# Designing a minibinder against a bacterial PC4-like protein

The target is a bacterial protein containing a transcriptional coactivator p15 (PC4) C-terminal domain. Its binding site combines strands with a neighboring helical surface.

Target sequence: MSSTVEDLTIHYEEDGQIIVKELDKEVLTKGAWTTIMFRYQQLDRKTEEYGKDMYTIRRFRKMKGEYRPQSKFNISSPAQARKIIDALEGWLKDVEE

Starting 67-residue minibinder: GPDTLGGFDFSEIREAAKKMSEEELRKYARSILRKAAKQGDKELVIDLALLFLAALAGNPDNFQLVQ

Computed backbone of the complex, before any changes:
């Protein structure tokens, strides 16, 4: 578990090989509840190449000075991300106040 | 159940959502989110909203509670 937002990562190695390659990190909300969006790629074991951009939103609770994972929301392709963006944009049109 | 938070069974909701049209899913989400909002637990509402967003994006399995 990590004690600072700066230390929170999804980068993961196994036997010296990067399995989850963290490309970018965007802190959406900081506080007792912290939400971070990561852009990443996964190693395709079959081809030994990194796949398409993927995105994940991770939510953490800060308890006793440590960030504890609460939930995750994976966006497995740019096309899926576009669908989410379109849905949010449509909903936001109705938000005036 | 093992995927329950605030009295809401995330697994049950996920499986129901998989069987719904987009219109049905939007109505179902609205109903569930209203119930959750009455509890005053903002973070529960956020997690439920994320589940429904994953479902609307085509795969409700993309949201998971961490346990």
């Amino acid at each position: 578990m990590s004690s600072t937002v700066e230390d929170l990562t999804i980068h993961y190695e196994e036997d010296g090989q990067i399995i989850v390659k963290e490309l970018d990190k965007e802190v959406l909300t900081k506080g007792a509840w912290t939400t971070i969006m990561f852009r990443y790629q996964q190693l395709d074991r079959k081809t030994e190449e990194y796949g398409k951009d993927m995105y994940t939103i991770r939510r953490f609770r800060k308890m006793k000075g440590e960030y504890r994972p609460q939930s995750k929301f994976n966006i497995s392709s740019p096309a899926q991300a576009r669908k989410i963006i379109d849905a949010l944009e449509g909903w936001l049109k109705d938000v005036e106040e | 159940g093992p995927d329950t938070l605030g009295g809401f069974d995330f697994s049950e909701i996920r499986e129901a959502a998989k069987k719904m049209s987009e219109e049905e899913l939007r109505k179902y989400a609205r109903s569930i989110l209203r119930k959750a909002a009455k509890q005053g637990d903002k973070e529960l509402v956020i997690d439920l909203a994320l589940l429904f967003l994953a479902a609307l994006a085509g795969n409700p399995d993309n949201f998971q509670l961490v346990q």

The site spans the target's strand residues Trp33, Arg59 and Pro69 through Ile75, and helix residues including Gln80, Ile84, Leu88 and Trp91. All structures and outcomes here are computed predictions, plausible but untested by experiment. Each candidate makes its swaps in the binder, starting from the best design so far.

## Leu50Ile + Gln64His

Problem: Say whether Leu50Ile + Gln64His raises predicted binding.

Solution: It doesn't; it lowers it sharply. The binder's Leu50, in its third helix, only grazes the target's Arg59 and Phe73, while Gln64, on its strand, rests against the target's Lys72 and pairs with it backbone to backbone. The candidate has no reliable placement, so neither swap can be singled out.

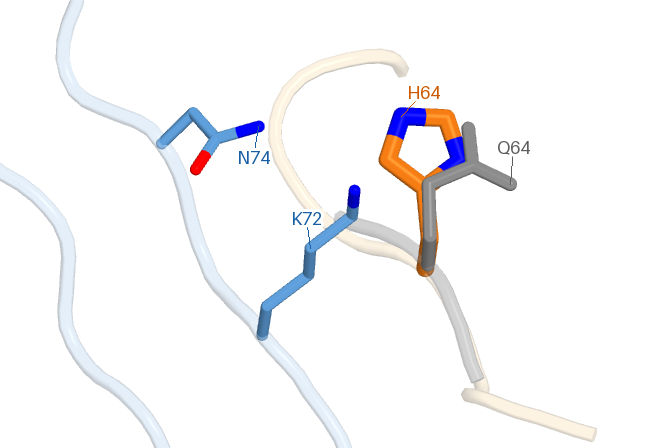
Gln64His near the target's Lys72 and Asn74, with the old side chain gray, the new one orange and target residues blue. Throughout, dashed lines are the polar contacts of just the one model drawn; the text goes by what most predictions agree on, which may be fewer bonds.

## Ala57Phe + Phe63Leu

Problem: Does Ala57Phe + Phe63Leu leave predicted binding better or worse?

Solution: Much worse. The binder's helical Ala57 sits against the target's Ile84, and its strand residue Phe63 against Ser71 and Phe73. No dependable binding mode remains. A ring may crowd position 57, or leucine may cover Phe73 too poorly.

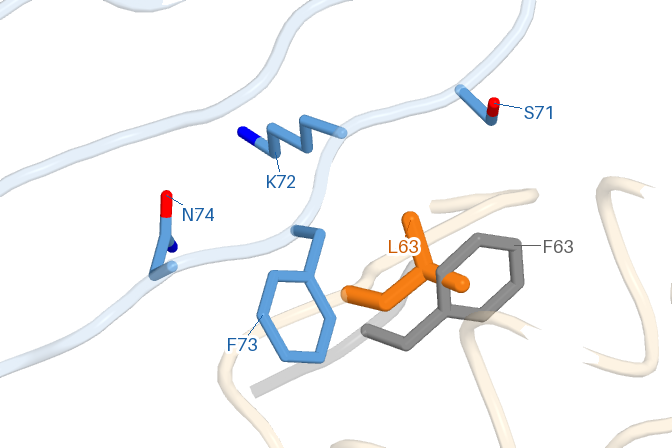
Phe63Leu, overlaid on the earlier pose, beside the target's Ser71 through Asn74.

## Glu43Gln + Asp47Glu

Problem: Is Glu43Gln + Asp47Glu predicted to bind the target less well?

Solution: No; better binding is predicted, and this becomes the best design so far. Both positions lie in the binder's third helix. Gln43 still leans on the target's Trp33 but trades its salt bridge with Arg59 for a hydrogen bond.

Glu47 keeps aspartate's salt bridge to Arg59 and hydrogen bond to Ser71, loses the bond to Gln70, and now lies against Arg59. Its extra reach may outweigh the losses, which include the binder's Gln64 packing on Lys72.

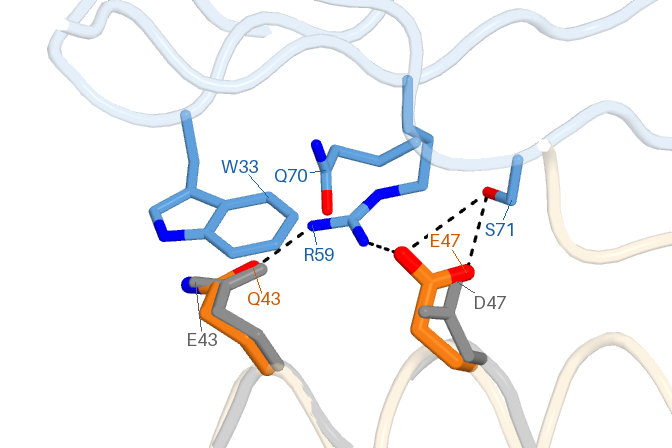
Asp47Glu and Glu43Gln with the target's Trp33, Arg59, Gln70 and Ser71.

## Gly6Ser + Val66Leu

Problem: Is Gly6Ser + Val66Leu predicted to give a stronger binder?

Solution: No, it is predicted to give a weaker one. Binder loop position 6 makes no lasting target contact either way. Leu66, in the binder's tail, covers the target's Pro69 through Lys72 and bonds to the Gln70 backbone just as valine does, and the binder's Gln64 regains its packing on Lys72. These contacts do not explain the decline.

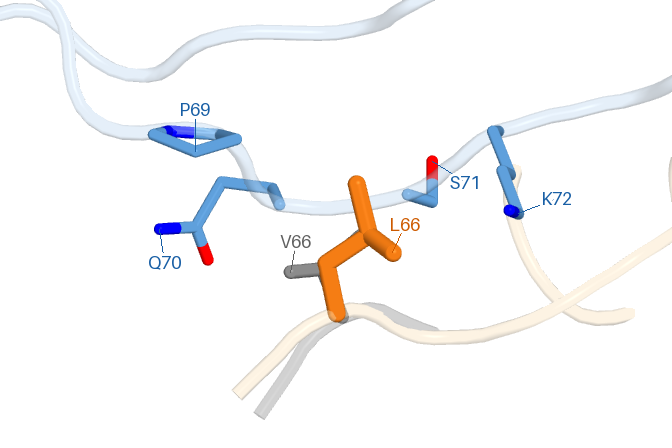
Val66Leu along the target's Pro69 through Lys72.

## Gln43Glu + Val66Asp

Problem: Is Gln43Glu + Val66Asp a predicted improvement over the best design so far?

Solution: No, it's a long step backward, with no credible pose. Glutamate at binder position 43 already suited the target's Arg59 in the starting design, so suspicion falls on Asp66. It puts a charge where valine laid a nonpolar surface against the target's Pro69 through Lys72.

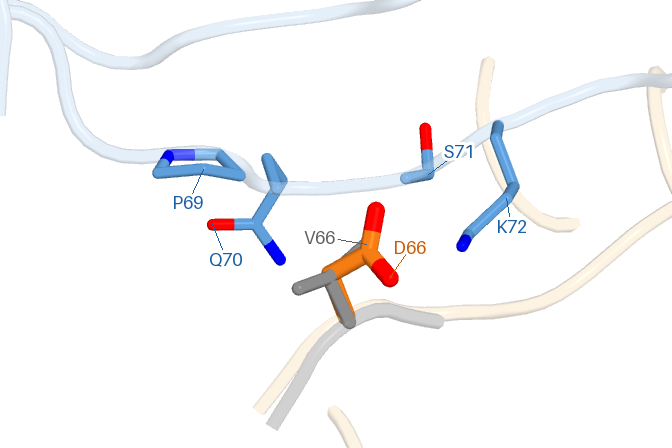
Val66Asp beside the target's Pro69 through Lys72.

## Asn62Val + Gln64Asn

Problem: Say whether Asn62Val + Gln64Asn raises modelled binding.

Solution: It doesn't; modelled binding falls steeply and the placement becomes uncertain. The binder's loop residue Asn62 pairs with the backbone of the target's Asn74 and hydrogen-bonds to Gln80, while Gln64 pairs with Lys72. Valine's side chain cannot hydrogen-bond, and asparagine favors strands less than glutamine, so either could loosen this pairing.

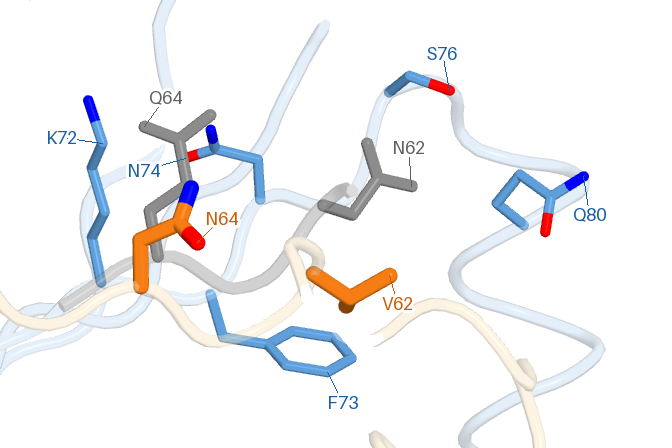
Asn62Val and Gln64Asn near the target's Lys72, Phe73, Asn74 and Gln80.

## Gln43Ile + Glu47Asn

Problem: Tell me whether Gln43Ile + Glu47Asn leaves computed binding better or worse.

Solution: Far worse, with no settled pose. Isoleucine cannot make the hydrogen bond from the binder's Gln43 to the target's Arg59, and asparagine cannot make Glu47's salt bridge. The arginine probably misses its polar partners.

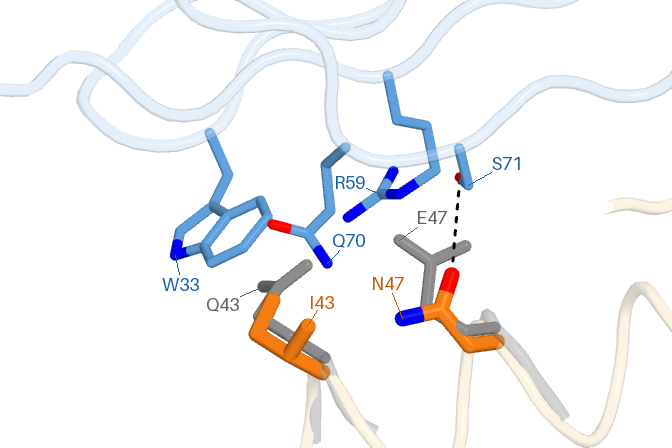
Glu47Asn and Gln43Ile around the target's Trp33, Arg59, Gln70 and Ser71.

## Leu53Ile + Phe63Trp

Problem: Is Leu53Ile + Phe63Trp expected to weaken binding?

Solution: Yes, it is predicted to bind much less well. The binder's helical Leu53 nestles against the target's Phe73 and Trp91, and its Phe63 also meets Phe73. Both replacements are hydrophobic, yet no trustworthy complex emerges. Isoleucine's earlier branch or tryptophan's bulk may spoil the fit.

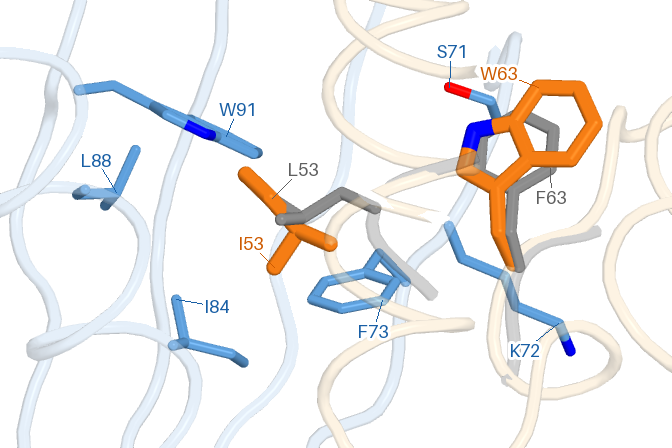
Leu53Ile and Phe63Trp among the target's Ser71, Phe73, Ile84, Leu88 and Trp91.

## Arg26His + Leu53Ile

Problem: Does Arg26His + Leu53Ile make a stronger predicted binder?

Solution: No, it is predicted to be a far weaker one, again without a reliable pose. Arg26, in the binder's second helix, merely brushes the target's Trp91. With Ile53 shared by two poor candidates, leucine's shape probably matters against Phe73 and Trp91, though the swap is never tested alone.

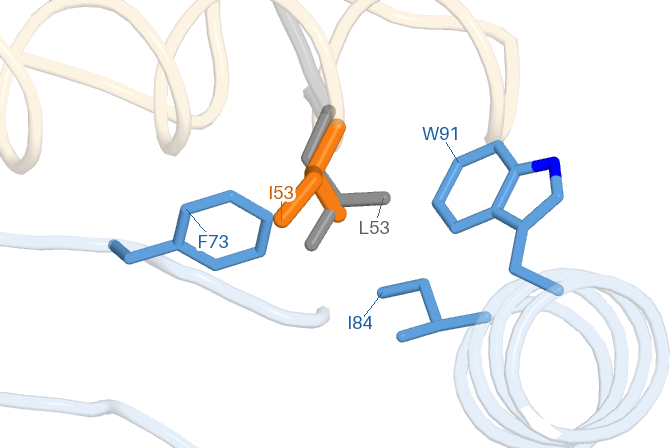
Leu53Ile facing the target's Phe73, Ile84 and Trp91.

## Gln43Glu + Ala54Gly

Problem: Is Gln43Glu + Ala54Gly predicted to improve on the best design so far?

Solution: Yes, an improvement, and both swaps are kept. The binder's Glu43 stays on the target's Trp33 and recovers the salt bridge with Arg59. In the same helix, Gly54 gives up most of alanine's contact with the target's Phe73, while the binder's Asn62 shifts its packing from Asn74 to that ring. The restored charge, the extra room, or both may help.

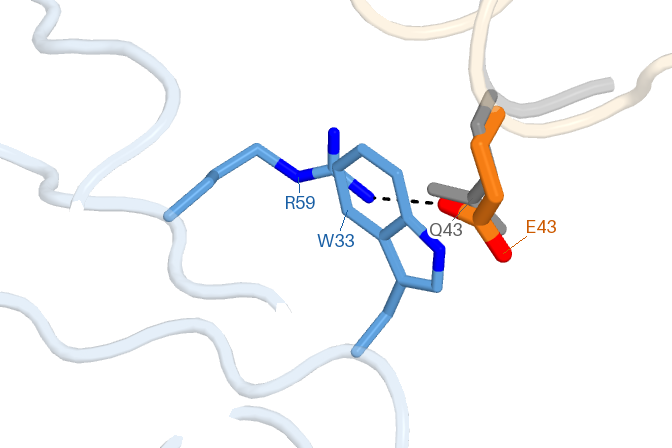
Gln43Glu beside the target's Trp33 and Arg59.

## Glu47Tyr + Ala57Thr

Problem: Say whether Glu47Tyr + Ala57Thr raises expected binding.

Solution: It doesn't; it lowers it greatly, leaving no convincing pose. Tyrosine lacks the charge that ties the binder's Glu47 to the target's Arg59. Threonine brings a polar branch where Ala57 meets the target's nonpolar Ile84. Either could be responsible.

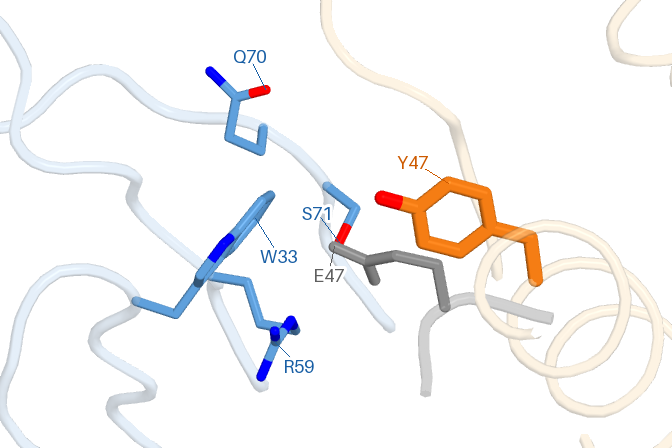
Glu47Tyr near the target's Trp33, Arg59, Gln70 and Ser71.

## Glu43Asp + Val66Phe

Problem: Is modelled binding better or worse with Glu43Asp + Val66Phe?

Solution: Much worse, and the binder shifts. Its Asp43 leaves the target's Trp33 and Arg59 for Thr29, Phe66 holds no steady contact, and Asn62 loses its backbone pairing with Asn74. The binder's Ala29 and Leu33 now touch the target's Trp91, and its Arg30 forms a salt bridge with Asp94, apparently without making up the loss. Aspartate may be too short, or phenylalanine too large.

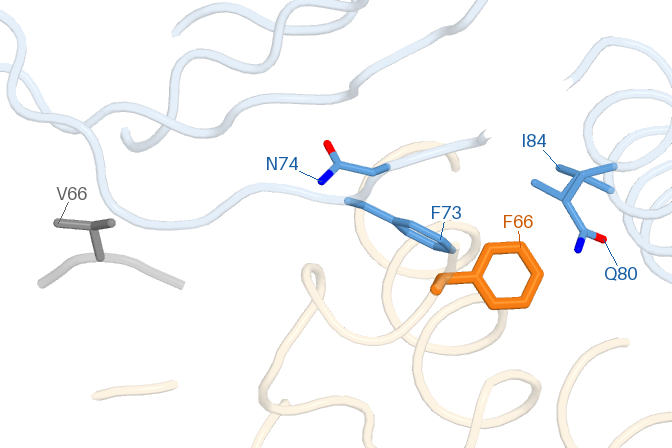
Val66Phe, with the old binder overlaid on the new pose, and the target's Phe73, Asn74, Gln80 and Ile84.

## Ile46Gln + Leu53Lys

Problem: Is Ile46Gln + Leu53Lys expected to bind less well than the best design so far?

Solution: Yes, far poorer binding is predicted, with no dependable placement. The binder's helical Ile46 rests on the target's Arg59, and Leu53 on Phe73, Ile84 and Trp91. Burying lysine's charge in that hydrophobic patch is probably costly, and polar Gln46 may contribute.

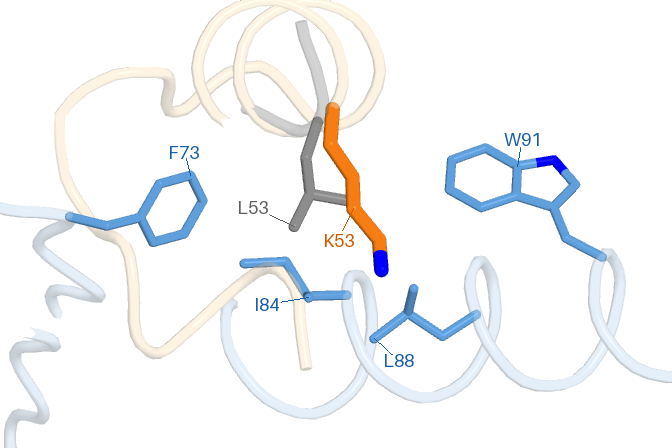
Leu53Lys, overlaid on the earlier pose, among the target's Phe73, Ile84, Leu88 and Trp91.

## Ile46Val + Asn62Gln

Problem: Is the Ile46Val + Asn62Gln candidate a stronger predicted binder?

Solution: Yes, it is predicted to be stronger, and it becomes the best design so far. The binder's smaller Val46 still rests on the target's Arg59. Gln62 retains asparagine's contact with Phe73 and its hydrogen bonds to Asn74 and Gln80, and now packs against those two as well. The longer amide plausibly fits more snugly, though valine may share the credit.

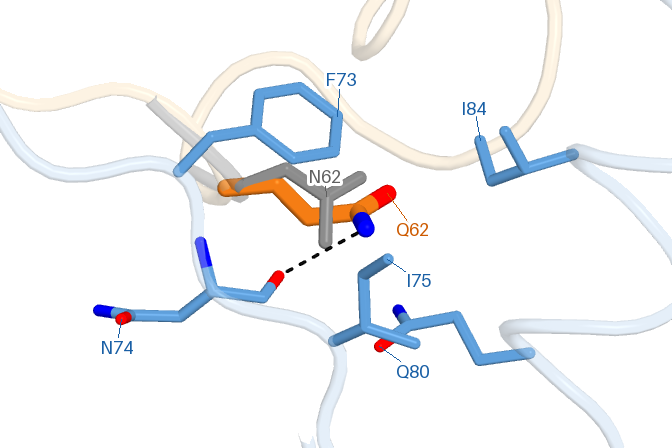
Asn62Gln with the target's Phe73, Asn74, Ile75, Gln80 and Ile84.

## Glu43Gln + Phe63Tyr

Problem: Is Glu43Gln + Phe63Tyr an improvement in computed binding?

Solution: No, it's a step backward. The binder's Gln43 stays on the target's Trp33, but the Arg59 salt bridge again becomes a hydrogen bond. Tyr63 keeps phenylalanine's contact with Ser71 and loses Phe73, perhaps because its hydroxyl displaces the ring. Gln43 has appeared in an improved design before, which points tentatively to tyrosine.

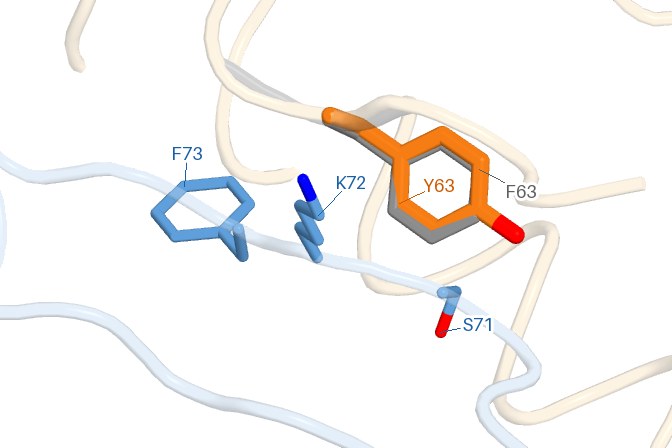
Phe63Tyr beside the target's Ser71, Lys72 and Phe73.

## Glu43Ser + Phe63Arg

Problem: Say whether Glu43Ser + Phe63Arg raises predicted binding.

Solution: It doesn't; it lowers it drastically, and no clear pose survives. At binder position 43, serine lacks glutamate's reach and charge for the target's Trp33 and Arg59. Arg63 puts a charge where an aromatic ring met the target's Phe73. Both parts of the interface may suffer.

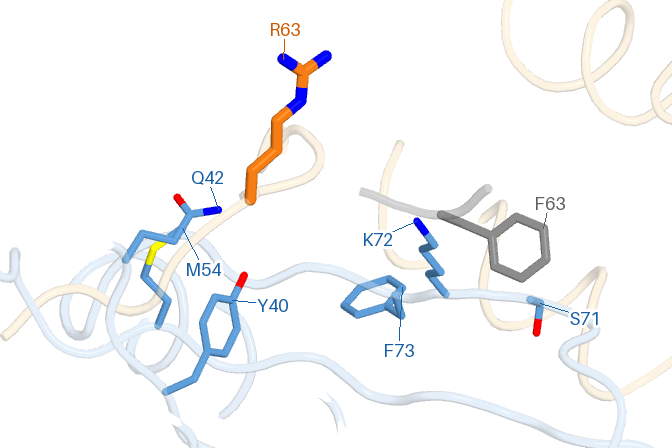
Phe63Arg, overlaid on the earlier pose, near the target's Tyr40, Gln42, Met54 and Ser71 through Phe73.

## The resulting design

The best design overall is the Ile46Val + Asn62Gln candidate, predicted to bind far better than the start. It carries Ile46Val + Asp47Glu + Ala54Gly + Asn62Gln, with position 43 back at glutamate, and its modelled interface is confident.

Final sequence: GPDTLGGFDFSEIREAAKKMSEEELRKYARSILRKAAKQGDKELVVELALLFLGALAGNPDQFQLVQ

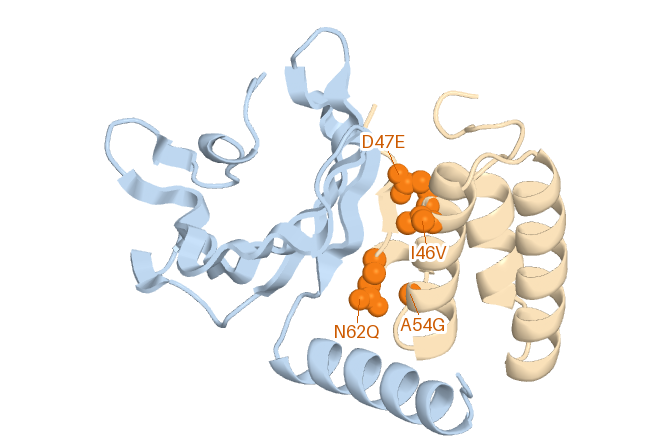
The final complex, with the target pale blue, the binder pale orange and side chains that differ from the start as orange spheres.

## What this target wants

Swaps come in pairs, so preferences at single positions are inferences. Around the target's Arg59, the predictions favor long acidic side chains at binder positions 43 and 47, with a nonpolar residue such as Val46 alongside. Glutamine is tolerated at 43.

For the target's hydrophobic patch of Phe73, Ile84, Leu88 and Trp91, they favor the binder's Leu53, supported by Leu56 on Trp91, small residues at 54 and 57, and Phe63 against Phe73. Along the target's exposed strand, they favor backbone pairing from the binder's Gln62, Gln64 and Val66 to Asn74, Lys72 and Gln70 respectively, with Gln62 also reaching Gln80.

The predictions argue against shortening position 43, removing the charge at 47, enlarging 57, or placing charges at 53, 63 or 66. Even similar side chains deserve caution: every candidate that replaces the binder's Leu53, Phe63, Gln64 or Val66 is predicted to bind less well.